# Mutating a minibinder against a DUF4276 family protein

The target was a DUF4276 family protein, or possibly one domain of it, and the binder was an 87-residue minibinder.

Target sequence: MVKSIIYLEGGGDSKELRSRCREGFRKLLERNGFKDKMPRFVACGGRNTAFSDFKVAHEQKIYTFVALWVDSEEPLEDIHKTWEHVQKRDGWEKPHNSIDEQLLFMTTCMETLIAADRETLQQVFKPLQESALPSLYNLEKQPRHELYQKLKKATQGCAAPYEKGKISFEVLGKLNAETLQQHLPSVARTWHILQQKL

Starting binder: MSEREEIEEIAEKFADVVIDFFKRNPDKGELTLDNALTVLKGLFKNIFGVGLDPGDPPDDEDPMETWRLFMHAVRRLRERVEEENRR

A model of the two together, with the target as the first chain:
Amino acid sequence: MVKSIIYLEGGGDSKELRSRCREGFRKLLERNGFKDKMPRFVACGGRNTAFSDFKVAHEQKIYTFVALWVDSEEPLEDIHKTWEHVQKRDGWEKPHNSIDEQLLFMTTCMETLIAADRETLQQVFKPLQESALPSLYNLEKQPRHELYQKLKKATQGCAAPYEKGKISFEVLGKLNAETLQQHLPSVARTWHILQQKL
Amino acid sequence: MSEREEIEEIAEKFADVVIDFFKRNPDKGELTLDNALTVLKGLFKNIFGVGLDPGDPPDDEDPMETWRLFMHAVRRLRERVEEENRR
């Protein structure tokens, strides 16, 4: 029996991309301390579908831990007041009996995580134009659209430049969580929660 | 219609089928959540060829979409069983 389940924004309408999304997050956790206590991941495509599926699982009350992991889309005012953020941003009402620790963010998006691990980027994308990468200072405050454009520019000289989809999920699965936690308060929060709940 | 709305609509239909089964077959058992869930699992096995359980999410993408639909149907079925027994 699976003790924990995490619902993901990702994979769009494609079964293949949803599978790659699950694989990326699975590898991310396996490589970074969770190999023997992995949750089940469900890739839901859009964020509203992920929230709906999360609520269904939450209401069953048969899992030891149920979480929703999505982009914050915008910087957070308080990384610990997660349902408040999505109520303001997405109009999502906090589910009955839920807690903030059940909502996990990539702040502001998955590209923020990818941009934070420069060593992994150098290993995956050769050559890498490092001068095009965003500053690591206050990376969670940078607009998500700018991050994507910077990753494209930094990798445009490679045989396989950065793009959303299969490449982004492949890179996600190679990231070093200690590095991410150093630069990204939302990842530090997420790792602390997962270490306590999984 | 969004994917979410489509899933919820189909889930409602599965719940309707199970409730109707017990109304048309009172000799097949009481309308309890356990009995209704057993019938729902049988229905999904018959239609989709997969055995599903709320506590066992699949590890493979092929049955995952069916399992997500199944979970929505379980939620609706619970609500309908509670509603029917309140009468």

The site had a largely basic helical patch (K15, R18, S19, R22) and a second helical surface that included T49, S52, D53, V56, E59 and Q60. Strand residues I5, R40 and V42 and loop residues I62 and Y63 also lay within it. The binder met this site with its first and third helices and a loop containing P54, P57 and D59.

All structures and outcomes described here came from computer predictions of the interface, and none was measured. Each design was compared with the parent, meaning the best design up to that point. Mutations always refer to the binder.

## Design 1: G55→A

The calculation favored G55→A. The loop glycine had only grazed target M1, V2 and I62, whereas alanine formed a backbone-to-backbone hydrogen bond with V2. Binder R4 also gained packing against target N48 and T49, and binder E65 gained a salt bridge to target K15. Alanine restricts the backbone more than glycine and may have steadied the loop. This design became the parent.

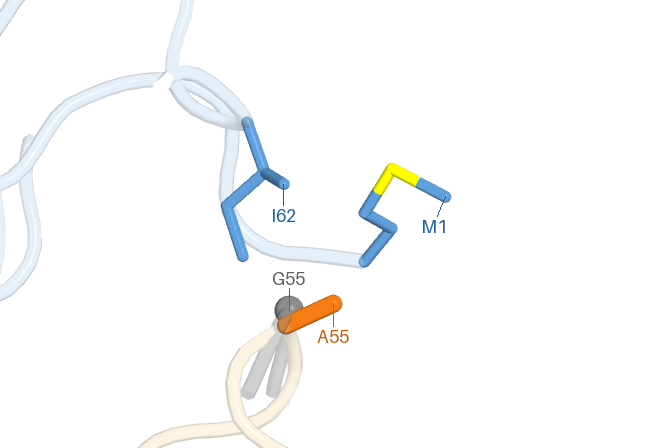
G55→A beside target M1 and I62, with the old side chain in gray, the new one in orange and target residues in blue. The close-ups each come from a single predicted structure, whose polar contacts are dashed; the text goes by what most predictions agree on, which may be fewer bonds.

## Design 2: A55→Q

At the same position, A55→Q was disfavored. The backbone bond to target V2 disappeared, glutamine found no lasting partner, and the binder adopted a different pose. A long polar side chain may have suited this loop less well than a compact methyl group, so A55 stayed.

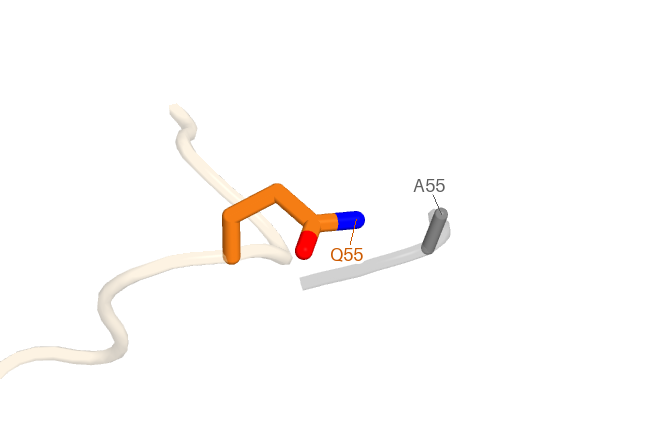
A55→Q, with the parent overlaid on the new pose and no target residue near enough to draw.

## Design 3: E61→Q

The calculation disfavored E61→Q, in helix 3. The glutamate had rested against target K15 and R18 and formed a salt bridge with R22. In the altered pose, glutamine merely brushed target R22, P39 and F41. Because the two side chains are nearly the same size, the result suggested that negative charge mattered beside this basic patch.

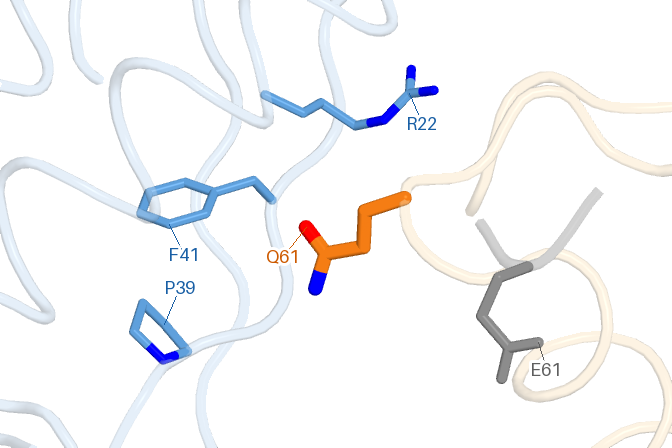
E61→Q near target R22, P39 and F41, with the parent overlaid on the new pose.

## Design 4: E61→A

E61→A was strongly disfavored. Alanine kept none of the contacts with target K15, R18 and R22, and the pose changed. Losing the side chain's reach as well as its charge could explain why the penalty was larger than with glutamine.

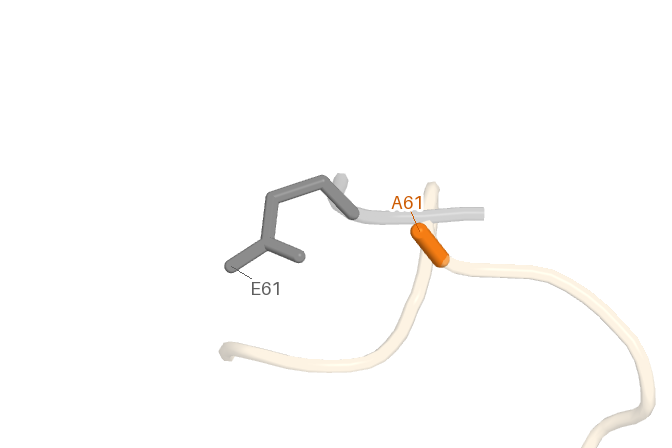
E61→A, with the parent superimposed on the new pose and no target residue in drawing range.

## Design 5: M71→W

Mutating M71→W in helix 3 gave a design that the calculation disfavored. Methionine had packed against target Q60, but tryptophan made no steady contact and the binder sat differently. The rigid, bulky ring probably could not fit where a flexible chain had.

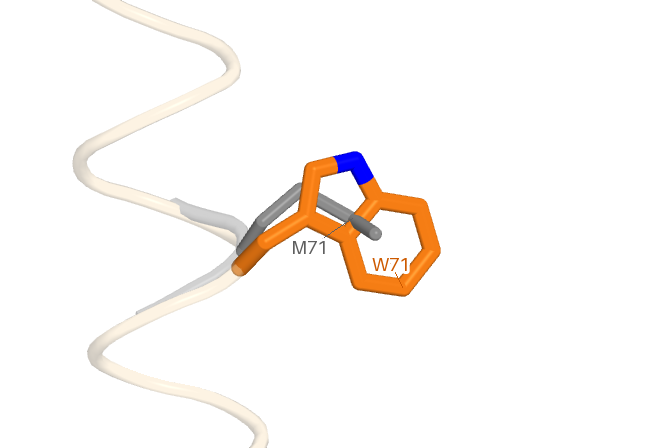
M71→W, with the parent overlaid on the new pose and no target residue close enough to show.

## Design 6: P54→S

The loop mutation P54→S was disfavored. The backbone of P54 had hydrogen-bonded to target Y63, while serine had no consistent contact in the resulting new pose. Serine offers the same backbone carbonyl, so proline's contribution may have been to hold it in position.

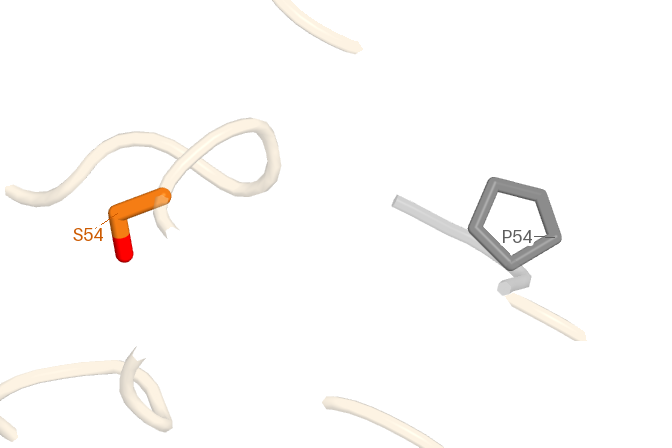
P54→S, with the parent superimposed on the new pose and no target residue near enough to appear.

## Design 7: P54→H

The calculation strongly disfavored P54→H. Histidine lost the backbone bond and only skimmed target I62 and Y63. Binder A55 took up a backbone bond to Y63, and binder D56 gained a salt bridge with target R40. However, binder W67 lost its packing on target I5, and binder E3 came close to the similarly charged target D13. The new bonds apparently did not compensate, again suggesting that proline helped shape the loop.

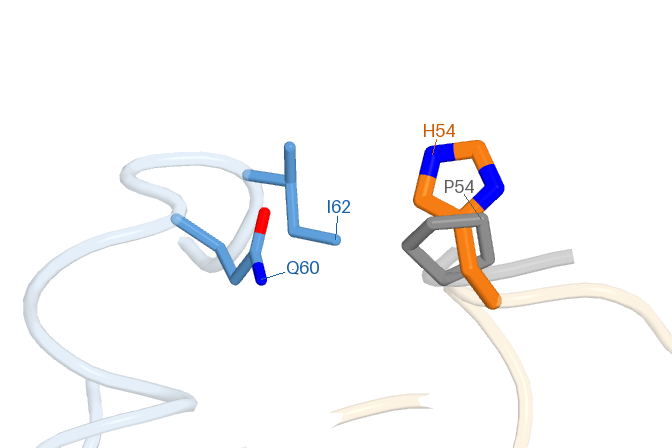
P54→H alongside target Q60 and I62.

## Design 8: H72→A

H72→A, in helix 3, was heavily disfavored. Histidine had packed against target S52 and V56 while hydrogen-bonding to D53, two jobs that suit a polar ring and that a methyl group cannot take over. The mutant had no reliable predicted pose, so its contacts could not be interpreted, but the result pointed to H72 as an anchor.

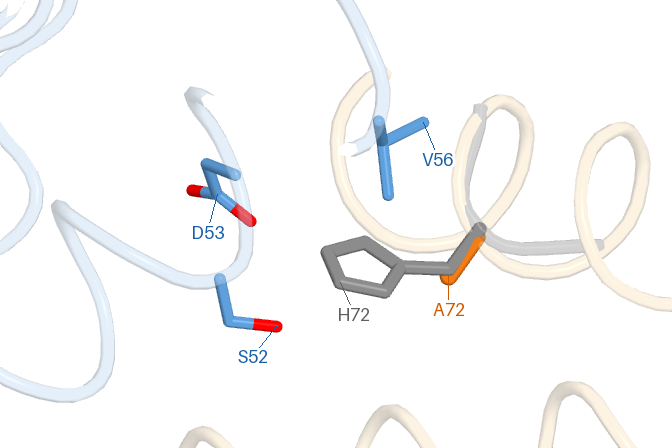
H72→A, with the variant placed on the parent's pose beside target S52, D53 and V56.

## Design 9: P57→S

The calculation disfavored P57→S. This loop proline had lain against target V2, I5 and R40 and made a backbone hydrogen bond to R40. With serine, the pose changed and no stable contact remained at this position. The ring likely supplied both a nonpolar surface and a constrained backbone.

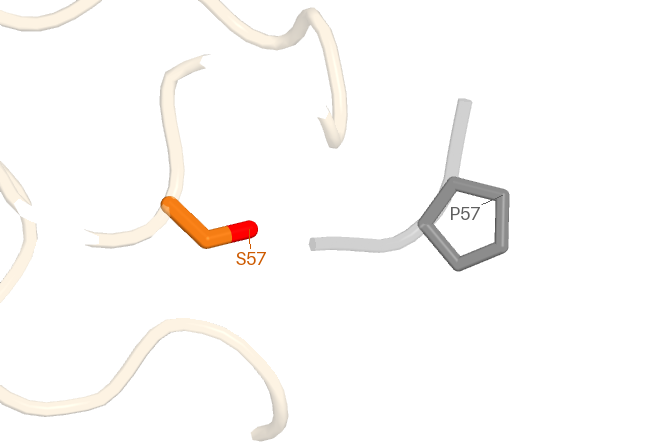
P57→S, with the parent overlaid on the new pose and no target residue close enough to draw.

## Design 10: R4→L and P54→R

Together, R4→L and P54→R were disfavored. Binder R4, in helix 1, had packed on target N48, T49 and S52, and P54 had made its backbone bond to target Y63. Neither replacement held a contact in the changed pose. The outcome agreed with the earlier losses at P54, although this pair could not separate the two effects.

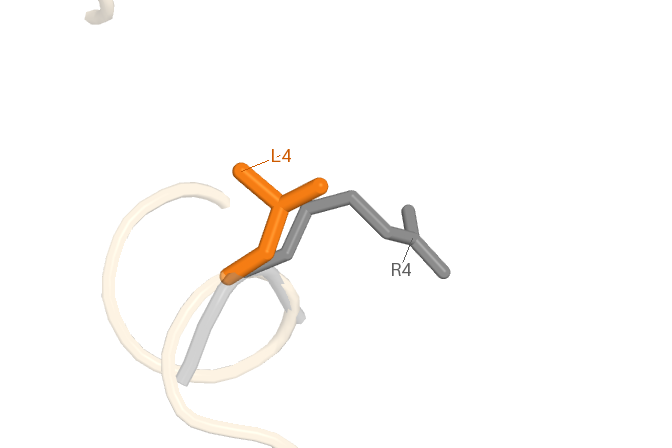
R4→L, with the parent superimposed on the new pose and no target residue within drawing range.

## Design 11: R75→Y

R75→Y, in helix 3, was favored by the calculation. Arginine had packed on target V56 and formed a salt bridge with target E59, whereas tyrosine packed on both. The design improved despite losing that bridge and bringing binder E3 near the like charge of target D13. A broad aromatic ring may have been worth more here than an ion pair, which must compete with water. This design became the parent, carrying A55 and Y75.

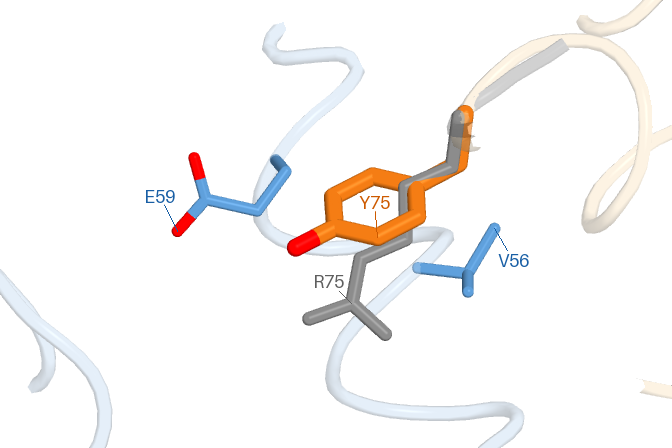
R75→Y against target V56 and E59.

## Design 12: D59→E

Lengthening a loop side chain with D59→E was strongly disfavored. Aspartate had formed a salt bridge with target R40 and a backbone bond to target R22. Glutamate kept the backbone bond but, in a different pose, paired with target R18 and packed on K15. The charge was unchanged, so the shorter reach of aspartate seemed important for engaging R40.

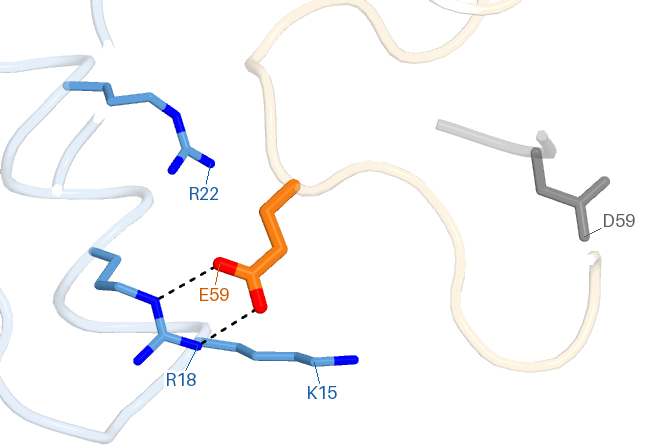
D59→E near target K15, R18 and R22, with the parent overlaid on the new pose.

## Design 13: R4→D and E61→D

The pair R4→D and E61→D was strongly disfavored by the calculation. Binder D4 packed on and hydrogen-bonded to target T49 but gave up the contacts with N48 and S52. Binder D61 kept the salt bridge to target R22 and bonded to S19, yet no longer packed on K15 and R18.

Elsewhere, binder P57, D59 and M64 gained packing, while binder E3, E8 and D62 lost contacts with target T49, S52 and K15, respectively. Aspartate may have been too short at position 61, but the charge reversal at position 4 could also have contributed.

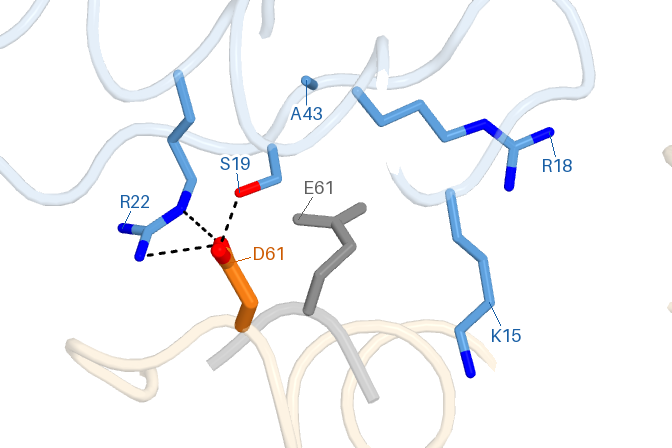
E61→D among target K15, R18, S19, R22 and A43.

## Design 14: R4→A

The calculation was essentially indifferent to R4→A. Arginine's packing on target N48, T49 and S52 dwindled to glancing contact with alanine, at no clear cost. This suggested that R4 contributed little and that its partner mutations may have mattered more in designs 10 and 13, although leucine and aspartate could carry penalties of their own. The parent kept R4.

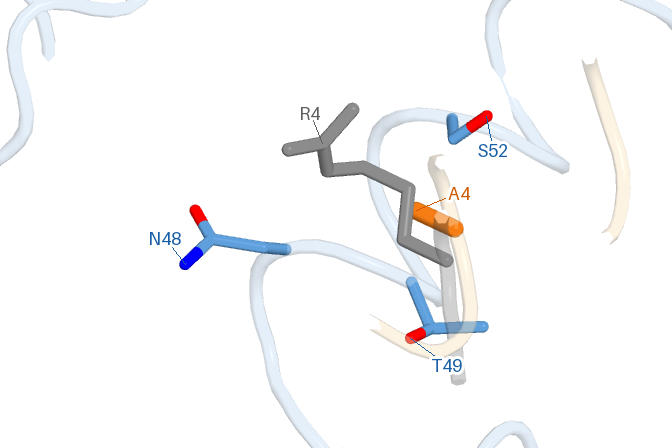
R4→A facing target N48, T49 and S52.

## Design 15: D56→N and P63→V

The calculation favored D56→N combined with P63→V. Neither original residue had a steady target contact. Afterward, binder N56 in the loop only lightly touched target R40 and Y63, and binder V63 in helix 3 still had no lasting partner. The contacts therefore did not explain the gain. An effect on the binder's own conformation was possible, but neither mutation could be credited alone. Both joined A55 and Y75 in the new parent.

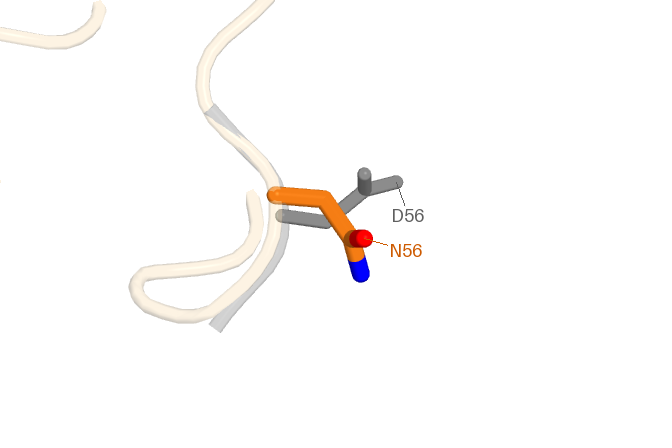
D56→N, with no target residue near enough to be shown.

## Design 16: I7→E and E61→S

I7→E with E61→S was heavily disfavored. In helix 1, isoleucine had grazed target T49, and the new glutamate put a negative charge near target D53. Binder S61 hydrogen-bonded to target S19 and R22 but lacked glutamate's salt bridge and its packing across the basic patch.

Binder E65 moved its salt bridge from target K15 to R18 while packing on K15. Binder E3 lost its packing on target T49, and binder D59 lost its backbone bond to target R22. Repulsion at position 7 and the loss of E61 were both plausible causes.

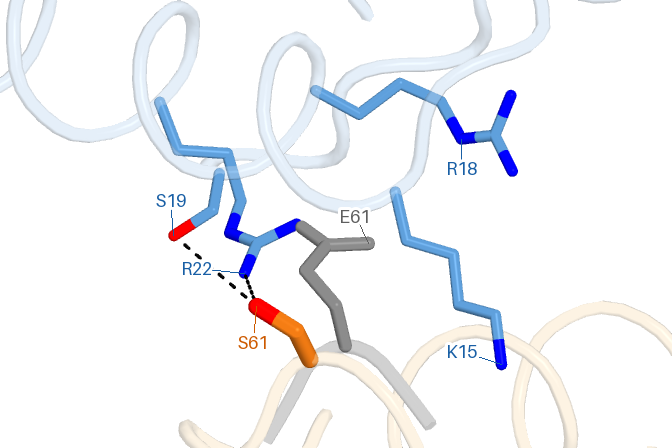
E61→S beside target K15, R18, S19 and R22.

## Design 17: E65→Q

E65→Q, in helix 3, was neither clearly favored nor disfavored. The salt bridge to target K15 gave way to a faint contact. Binder D62 also paired with K15 in the parent, which may have made this charge dispensable, unlike that of E61. The parent was retained.

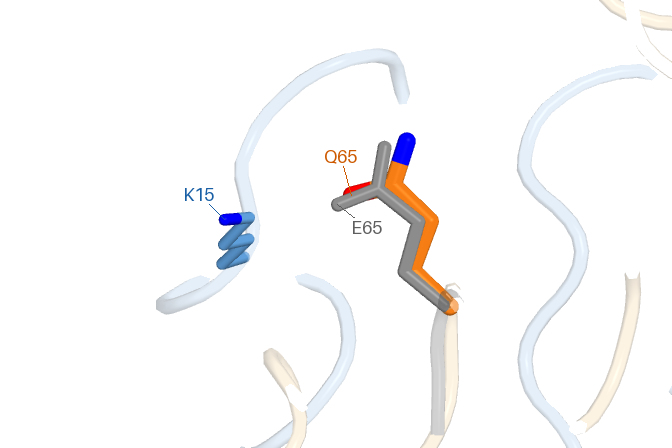
E65→Q next to target K15.

## The resulting binder

The best design overall was design 15, which carried G55→A, D56→N, P63→V and R75→Y. The calculation strongly favored it over the starting binder, and its interface was predicted with confidence.

Final binder: MSEREEIEEIAEKFADVVIDFFKRNPDKGELTLDNALTVLKGLFKNIFGVGLDPANPPDDEDVMETWRLFMHAVYRLRERVEEENRR

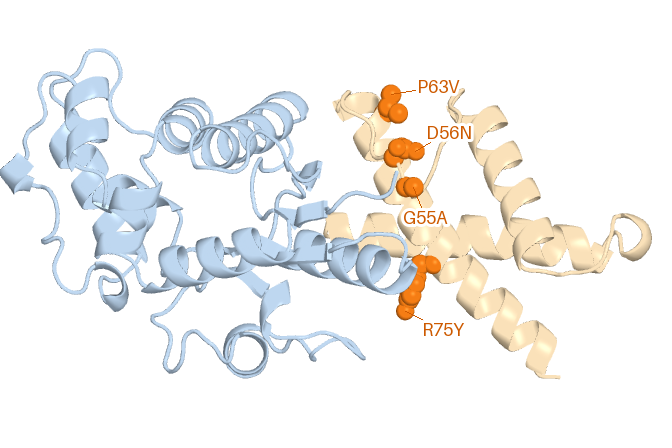
The whole final complex, with the target in pale blue, the binder in pale orange and the side chains that differ from the start as orange spheres.

## What this target wants from a binder

The predictions favored acidic side chains of the right length opposite the target's basic residues. Binder E61 spanned target K15, R18, S19 and R22, and every design that replaced it was disfavored. At binder position 59, aspartate reached target R40, while glutamate went with a different, poorer pose.

On the other helical surface, the predictions favored side chains that fitted closely. Binder H72 combined packing on target S52 and V56 with a hydrogen bond to D53, and binder Y75 covered target V56 and E59. Flexible methionine was preferred to tryptophan at binder position 71, against target Q60.

In the binder's loop, the calculation preferred prolines at 54 and 57, whose backbones bonded to target Y63 and R40, and a small alanine at 55. Binder N56 and V63 were favored as a pair, for reasons that remained unclear.

The changes to avoid, by these predictions, were removing those prolines, trimming H72, neutralizing E61, lengthening D59 and adding bulk at 55 or 71. Shortening E61 or placing an acid near target D53 also looked risky, though aspartate at 61 and glutamate at 7 were tried only in double mutants. Binder R4 and E65 tolerated alanine and glutamine, respectively, so a visible contact did not always add to predicted binding strength.